Mutating a minibinder against a bacterial DjlA-type domain

The target is a bacterial co-chaperone DjlA N-terminal domain-containing protein.

Target sequence: MTDIQFSTDDEIDNAIRAVLCAAFCAEDAEELRRVVRLRLPSAPTPVQIVDAVCAELRWRGRLEFEEQRRLQAAQVLAAFFDLPTSEREAISLMGAV

Starting binder: MSIREFIRRAAALIRRSSGASDRFRRLLKLILRVSISQLRERIEAAARRGDTSPEARRRRIIYEAHIRELERLVRRLD

Here is the predicted structure of the unmutated complex.
């Protein structure tokens, strides 16, 4: 069990972007990011972020193959956490618009 | 952001990342492989629904082209 938490708004936003863009290929990622942020506490864990993304997509009827997507999202976010900040920012820019 | 723009940004990031850590390259490969997996699943889901419309055919062709582009990018990271 990881006890890692995202504590700044930038860190939380980048983690949500990474999940939405990398695990779900969401073309509306910035709108979704804003709404997903509302489902999260102020210092969310990686599991909480994946759960919030899945909950929003499920609500919108856009979540297929949920078990596989959750596994992929968790893998992406774990690897994202393992990077220094500058590399995390570079990855996040692939999803930013 | 469109899948085409995503591919363009990934390609640019690969070009700028020649000195990047092994961890960075592994994450980028994982991201690209997840994207490939998702596009394949979209193609398969449409086939299971029996959607033979011209729109579904165009989407399949586009997705297959994107998969080929993404596979090329994964190989650049190998």
């Amino acid at each position: 069990m990881t006890d890692i938490q995202f504590s700044t708004d930038d860190e939380i936003d980048n983690a949500i972007r990474a999940v939405l863009c990398a695990a779900f290929c969401a073309e509306d990622a910035e709108e979704l990011r804003r709404v997903v942020r509302l489902r999260l506490p102020s210092a969310p864990t990686p599991v909480q972020i994946v759960d919030a993304v899945c909950a929003e997509l499920r609500w919108r009827g856009r979540l297929e193959f949920e078990e596989q997507r959750r596994l992929q999202a968790a893998q992406v976010l774990a690897a994202f956490f393992d990077l220094p900040t500058s590399e995390r920012e570079a990855i996040s820019l692939m999803g930013a618009v | 952001m469109s899948i085409r723009e995503f591919i363009r940004r990934a390609a640019a990031l690969i070009r700028r990342s020649s000195g990047a850590s092994d961890r960075f390259r592994r994450l980028l490969k994982l991201i690209l492989r997840v994207s490939i997996s998702q596009l394949r699943e979209r193609i398969e889901a449409a086939a299971r629904r029996g959607d033979t419309s011209p729109e579904a055919r165009r989407r399949r062709i586009i997705y297959e082209a994107h998969i080929r582009e993404l596979e090329r990018l994964v190989r650049r990271l190998d």

Every structure and outcome here is a computed prediction, not a laboratory measurement.

Trial 1. Q: The binder's second helix takes Leu30 to Ile, Ile31 to Trp and Ser35 to Gly. Leu30 rests on the target's Gln75 and Val76, Ile31 on Ala22, Ile91 and Met94, and Ser35 grazes Ala22 and Cys25. Where does predicted binding stand against the starting design?
A: Behind it. No reliable binding arrangement emerges. Tryptophan may be too bulky here and glycine may loosen the helix, but their effects cannot be separated.

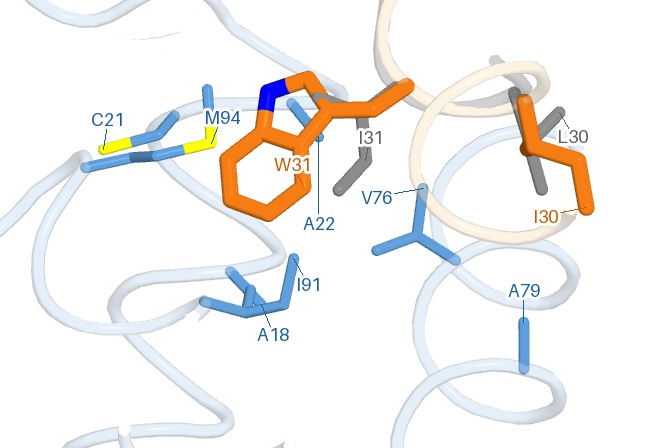
Ile31 to Trp and Leu30 to Ile near the target's Ala22, Val76 and Ile91, with old side chains gray, new ones orange and target residues blue. Only one of the repeated predictions is pictured each time, with dashes for its possible hydrogen bonds; the text counts only contacts that most of the models share.

Trial 2. Q: The binder's Gln38, on the second helix, hydrogen-bonds to the backbone of the target's Ala23 and lies against Phe24, Cys25 and Arg69. With Gln38 to Val, is the modelled complex more or less stable?
A: More stable, and Val38 is kept. It only brushes the target's Ala23 and Arg69, while the binder's Ser21 gains a backbone hydrogen bond to the target's Glu87. A compact nonpolar group may let the helix settle better.

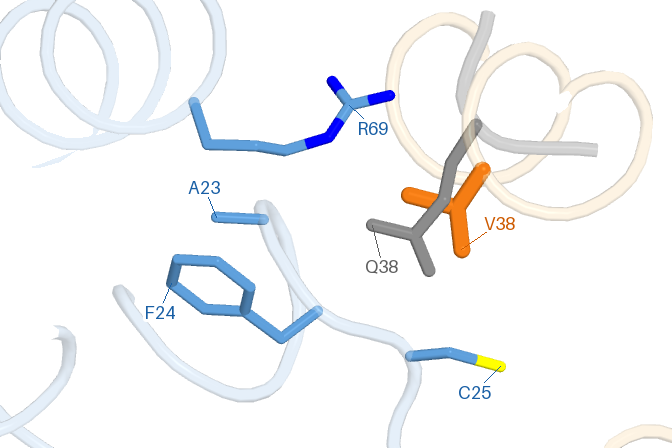
Gln38 to Val beside the target's Ala23, Phe24, Cys25 and Arg69.

Trial 3. Q: The binder's Phe6 and Arg9 (first helix) and Leu28 (second) all touch the target's Met94. Arg9 also hydrogen-bonds to the backbone of Leu93 and Ala96, and Leu28 meets Ile91. Do Phe6 to Trp, Arg9 to Lys and Leu28 to Ala improve the predicted fit?
A: No, predicted binding worsens. Trp6 still covers the target's Met94, but Lys9 loses the hydrogen bonds and Ala28 scarcely reaches Ile91. Either loss could be responsible.

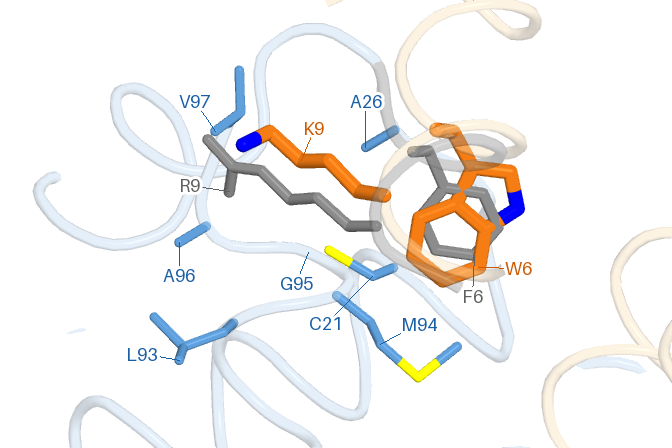
Phe6 to Trp and Arg9 to Lys around the target's Leu93, Met94 and Ala96.

Trial 4. Q: The binder's Val38 lightly touches the target's Ala23 and Arg69. Is Val38 to Ala expected to strengthen binding?
A: No, it probably weakens it. Ala38 skims the same residues and Cys25, and new contacts farther along the helix do not compensate. Alanine may leave too much space unfilled.

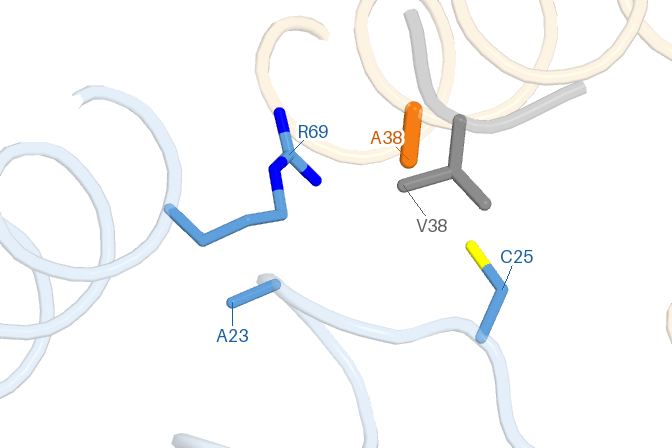
Val38 to Ala near the target's Ala23, Cys25 and Arg69.

Trial 5. Q: On the binder's second helix, Leu28 meets the target's Ile91 and Met94, Glu41 leans on Phe65 and forms a salt bridge with Arg69, and Ala45 grazes Glu64. Will Leu28 to Asn, Glu41 to Tyr and Ala45 to Phe give stronger predicted engagement?
A: No, far weaker, with no trustworthy placement of the binder. A polar amide probably suits the greasy patch poorly, and the new rings may crowd the interface.

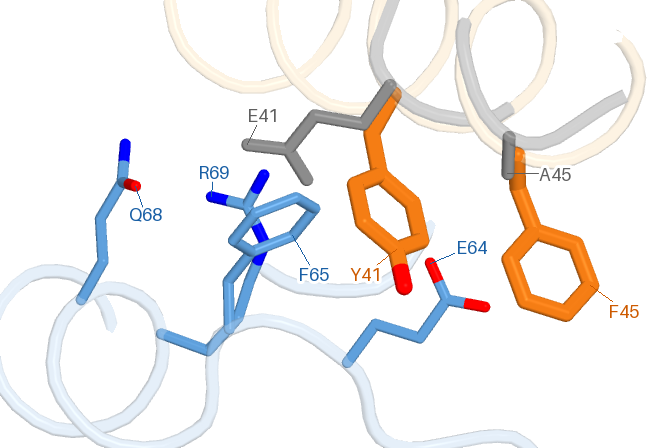
Glu41 to Tyr and Ala45 to Phe, laid onto the earlier design's pose, near the target's Glu64, Phe65 and Arg69.

Trial 6. Q: The binder's loop residue Ser21 hydrogen-bonds to the target's Glu87, while Ile31 contacts Val76, Ile91 and Met94, and Val34 contacts Ala22 and Gln72. Where do Ser21 to His, Ile31 to Asn and Val34 to Gln leave predicted binding against the best design so far?
A: Far behind. The complex cannot be modelled with confidence. Burying polar amides against largely nonpolar surface is a plausible cause, as is losing the serine.

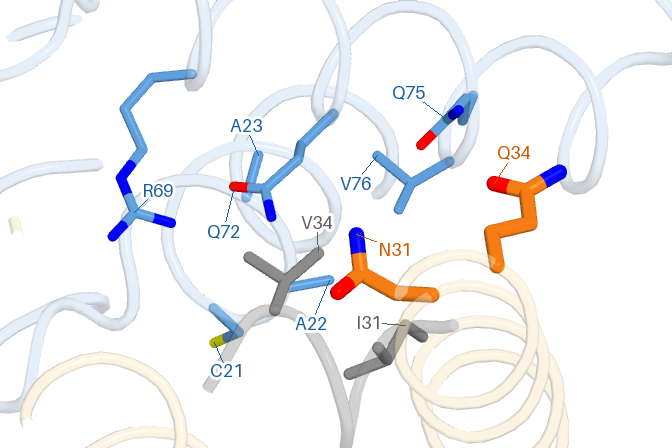
Ile31 to Asn and Val34 to Gln facing the target's Ala22, Gln72 and Val76.

Trial 7. Q: The binder's Glu41 lies on the target's Phe65 and pairs with Arg69. With Glu41 to Leu, is the modelled complex more or less stable?
A: About equally stable, so Glu41 stays. Leucine keeps the contact with the target's Phe65 but gives up the salt bridge, and the binder's Met1 loses its backbone bond to the target's Glu27. The charge pair seems dispensable.

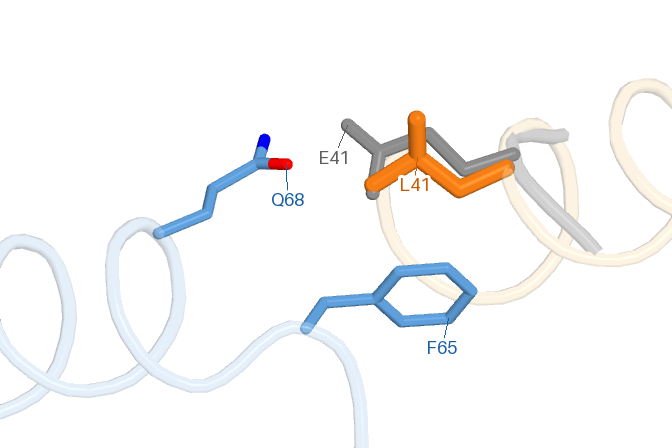
Glu41 to Leu beside the target's Phe65 and Gln68, with the old binder laid onto the new pose.

Trial 8. Q: The binder's Ile3, in the first helix, grazes the target's Glu27. Asp22, opening the second helix, has no lasting target contact, and Val34 sits against the target's Ala22 and Gln72. Do Ile3 to Lys, Asp22 to Pro and Val34 to Ala improve the predicted fit?
A: Yes, predicted binding improves, and all three are kept. Lys3 reaches the target's Cys25, Ala34 retains valine's partners, and Pro22 stays clear of the target. The binder's Ser35 gains a backbone hydrogen bond to the target's Ala22, and its Arg42 a salt bridge to Glu64. Alanine may allow a closer approach and proline often suits a helix start, but no mutation earns sole credit.

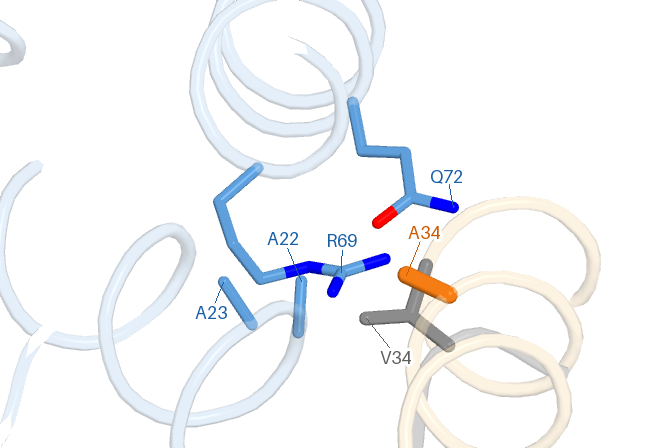
Val34 to Ala near the target's Ala22, Ala23, Arg69 and Gln72.

Trial 9. Q: The binder's Ala34 touches the target's Ala22 and Gln72, Val38 touches Arg69, and Glu41 meets Phe65 and pairs with Arg69. Are Ala34 to Phe, Val38 to Ala and Glu41 to Arg expected to strengthen binding?
A: No, they probably weaken it greatly. Phe34 lies on the target's Gln72, Gln75 and Val76, Ala38 makes only faint contact, and Arg41 hydrogen-bonds to Gln68 without the salt bridge. The binder's Ser35 loses its backbone bond, suggesting that the ring props the helix away.

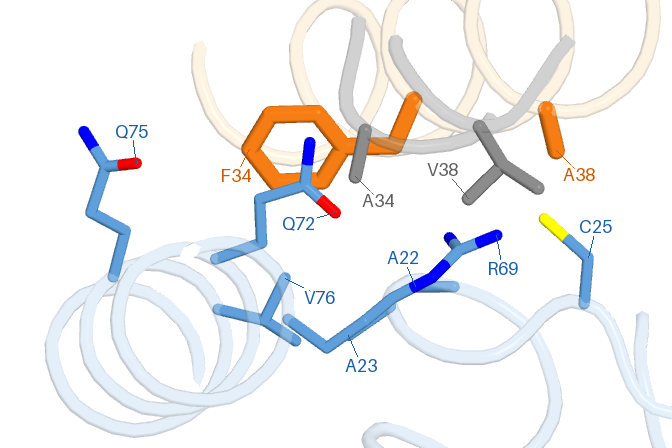
Ala34 to Phe and Val38 to Ala near the target's Ala22, Arg69, Gln72 and Val76.

Trial 10. Q: On the second helix, the binder's Arg23 forms a salt bridge and a hydrogen bond with the target's Asp82, Leu30 touches Gln75, and Ile31 nestles against Cys21, Ala22 and Val76. Will Arg23 to Gly, Leu30 to Ala and Ile31 to Leu give stronger predicted engagement?
A: No, far weaker, and the binder's position becomes uncertain. Trimming side chains removes packing surface, and leucine's different branching may fit poorly at 31.

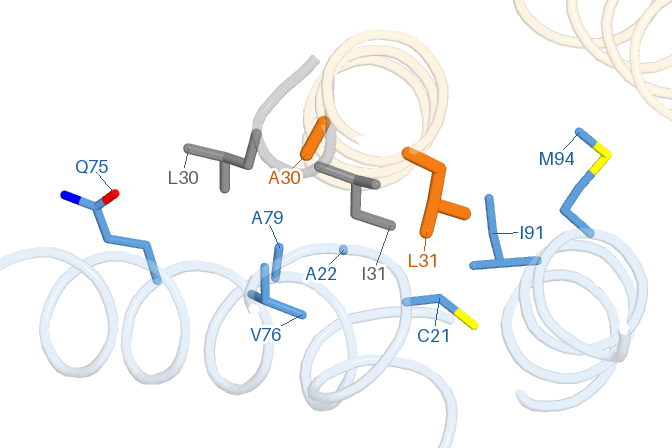
Ile31 to Leu and Leu30 to Ala near the target's Cys21, Ala22, Gln75 and Val76.

Trial 11. Q: The binder's Met1 makes backbone hydrogen bonds with the target's Ala26 and Glu27, and Arg9 bonds to the Ala96 backbone; both touch Met94. Leu27, on the second helix, sits among the target's Val76, Ala79, Phe80, Leu83 and Ile91. Where do Met1 to Tyr, Arg9 to Tyr and Leu27 to Tyr leave predicted binding against the best design so far?
A: Behind it. Tyr1 shifts onto the target's Cys21, Ala29 and Glu30, Tyr9 loses the hydrogen bond, and Tyr27 no longer meets Val76. That nonpolar pocket may be ill suited to a larger, hydroxyl-tipped ring.

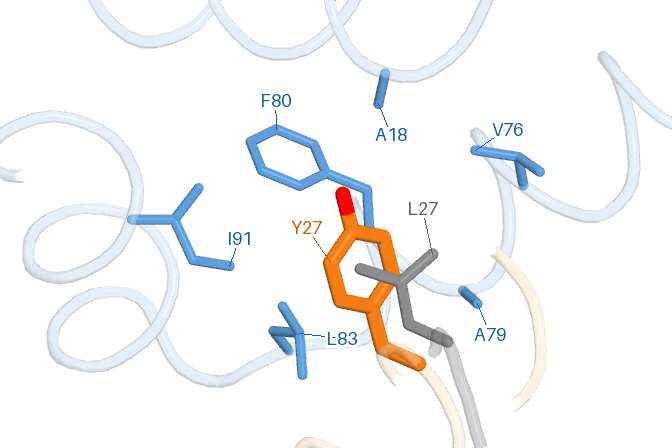
Leu27 to Tyr among the target's Val76, Ala79, Phe80, Leu83 and Ile91.

Trial 12. Q: The binder's Ala34 rests against the target's Ala22 and Gln72. With Ala34 to Gly, is the modelled complex more or less stable?
A: Less stable. Glycine only skims these residues, the binder's Ile31 leaves the target's Val76, and Ser35 loses its backbone bond. The methyl group probably supplies both packing and helix stability.

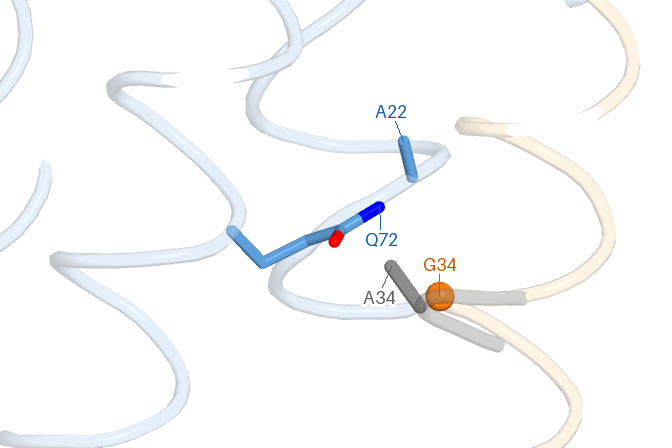
Ala34 to Gly beside the target's Ala22 and Gln72.

Trial 13. Q: The binder's Leu13 (first helix) touches the target's Met94. Ile31 meets Cys21, Ala22 and Val76, and Arg42 (second helix) pairs with Glu64 and touches Phe65. Do Leu13 to Ala, Ile31 to Lys and Arg42 to Gln improve the predicted fit?
A: No, predicted binding worsens sharply, and no dependable complex appears. Burying lysine's charge in a nonpolar site is probably costly, though the other mutations also remove packing or a charge pair.

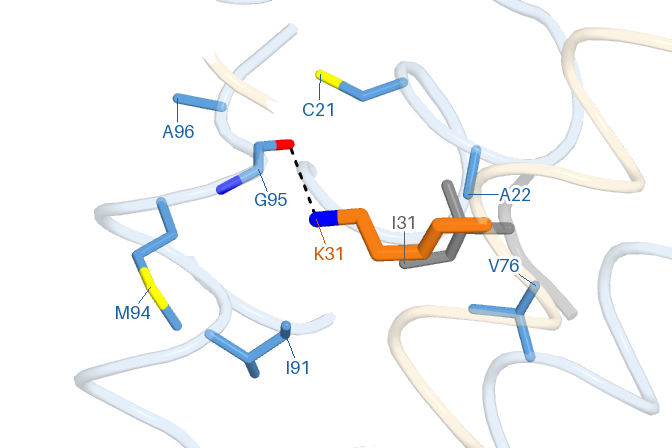
Ile31 to Lys near the target's Cys21, Ala22, Val76 and Ile91.

Trial 14. Q: The binder's Phe6 covers the target's Cys21 and Met94. On the second helix, Phe24 covers Leu83, Glu87 and Ala90, and Leu30 touches Gln75. Are Phe6 to Met, Phe24 to Ser and Leu30 to Arg expected to strengthen binding?
A: No, they probably weaken it greatly, leaving the docking in doubt. Small, polar serine may leave the target's Leu83 and Ala90 uncovered, although it is not tested alone.

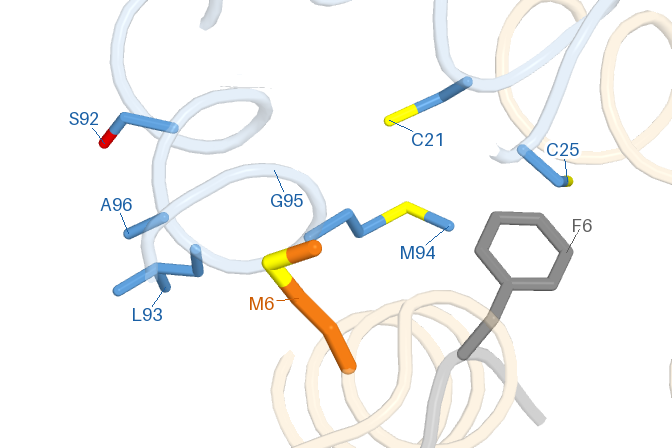
Phe6 to Met, laid onto the earlier design's pose, near the target's Cys21 and Met94.

Trial 15. Q: The binder's Arg23 pairs with the target's Asp82, Phe24 lies on Leu83, Glu87 and Ala90, and Glu41 touches Phe65 and pairs with Arg69. Will Arg23 to His, Phe24 to Leu and Glu41 to Pro give stronger predicted engagement?
A: Yes, far stronger, and all three are kept. His23 lies against the target's Leu83 and Pro84, Leu24 against Leu83 and Ala90, and Pro41 against Phe65. The binder's Lys3 now also reaches the target's Phe24, Ala26 and Glu27. Snugger packing may outweigh the lost salt bridges. Proline usually strains a helix, and the contacts do not explain why it is tolerated here.

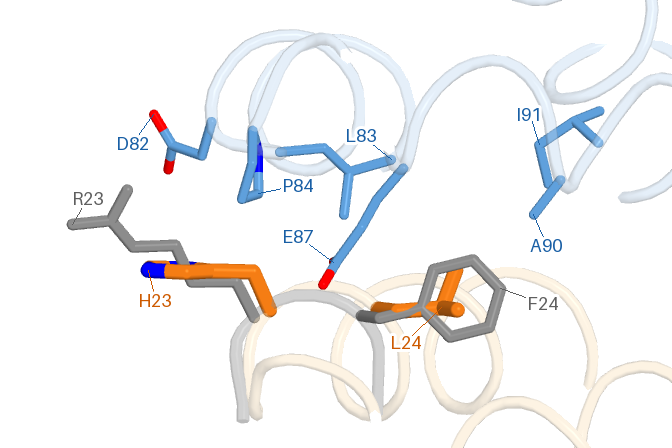
Phe24 to Leu and Arg23 to His near the target's Asp82, Leu83, Pro84 and Ala90.

Trial 16. Q: The binder's Arg9 hydrogen-bonds to the backbone of the target's Leu93 and Ala96. Ile31 contacts Ala18, Cys21 and Val76, and Leu70, on the third helix, touches the target's Phe24. Where do Arg9 to Lys, Ile31 to Ala and Leu70 to Phe leave predicted binding against the best design so far?
A: Far behind, with no convincing bound arrangement. Lysine may again miss the backbone bonds, and alanine probably leaves a cavity at 31.

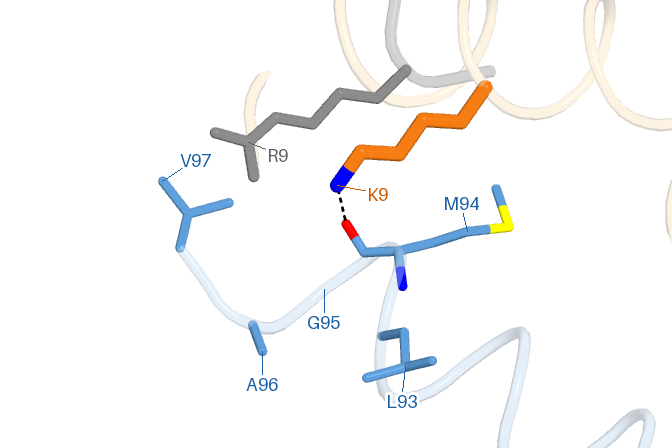
Arg9 to Lys beside the target's Leu93, Met94 and Ala96.

Trial 17. Q: The binder's Ile31 meets the target's Ala18, Cys21 and Val76, Val38 meets Ala23, Phe24 and Arg69, and Pro41 meets Phe65. With Ile31 to Leu, Val38 to Ile and Pro41 to Glu, is the modelled complex more or less stable?
A: Much less stable. Leu31 trades the target's Ala18 for Ala22 and Met94, Ile38 keeps only Arg69, and Glu41 hydrogen-bonds to Gln68. The binder's Met1 loses its backbone bond to the target's Glu27. These modest shape changes may together unseat the helix.

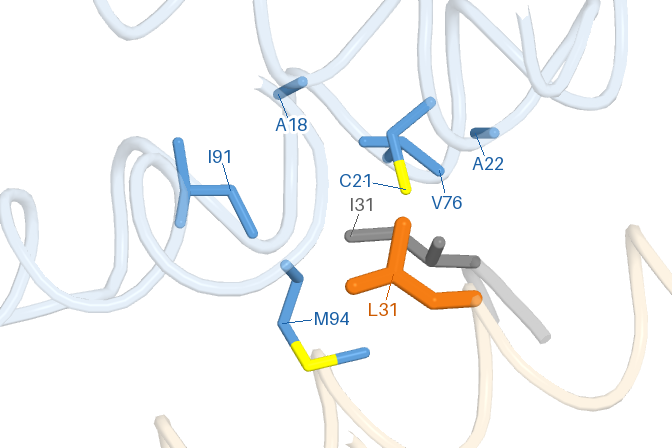
Ile31 to Leu among the target's Ala18, Cys21, Ala22, Val76 and Met94.

The best design overall comes from trial 15 and is predicted to bind far better than the start, with a confidently modelled interface. It carries Ile3 to Lys, Asp22 to Pro, Arg23 to His, Phe24 to Leu, Val34 to Ala, Gln38 to Val and Glu41 to Pro.

Final binder: MSKREFIRRAAALIRRSSGASPHLRRLLKLILRASISVLRPRIEAAARRGDTSPEARRRRIIYEAHIRELERLVRRLD

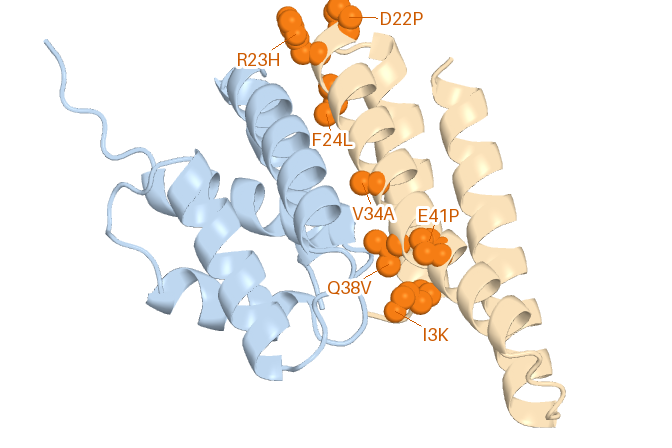
The whole final complex, with the target pale blue, the binder pale orange and side chains that differ from the start as orange spheres.

The predictions favor a closely fitted, mostly nonpolar face on the binder's second helix: Leu24 on the target's Leu83 and Ala90, Leu27 in the pocket around Phe80, and Ile31 against Ala18, Cys21 and Val76. Every variant replacing Ile31 fares worse, though each carries other mutations. Farther along, compact side chains do best, with alanine at 34 and valine at 38, and shrinking either further weakens predicted binding.

Around this core, the favored design covers the target's Met94 with Met1, Phe6 and Leu13, and its Phe24 with Lys3, Leu39, His66 and Leu70. Binder hydrogen bonds run from Arg9 to the target's Leu93 and Ala96 backbone, from Ser21 to Glu87 and from Ser35 to Ala22. His23 and Pro41 pack without salt bridges, so charge pairs there appear optional. Judging mostly from combined mutations, the predictions discourage polar or charged groups at 28 and 31, bulky rings at 27, 31 and 34, serine at 24, and replacing Arg9.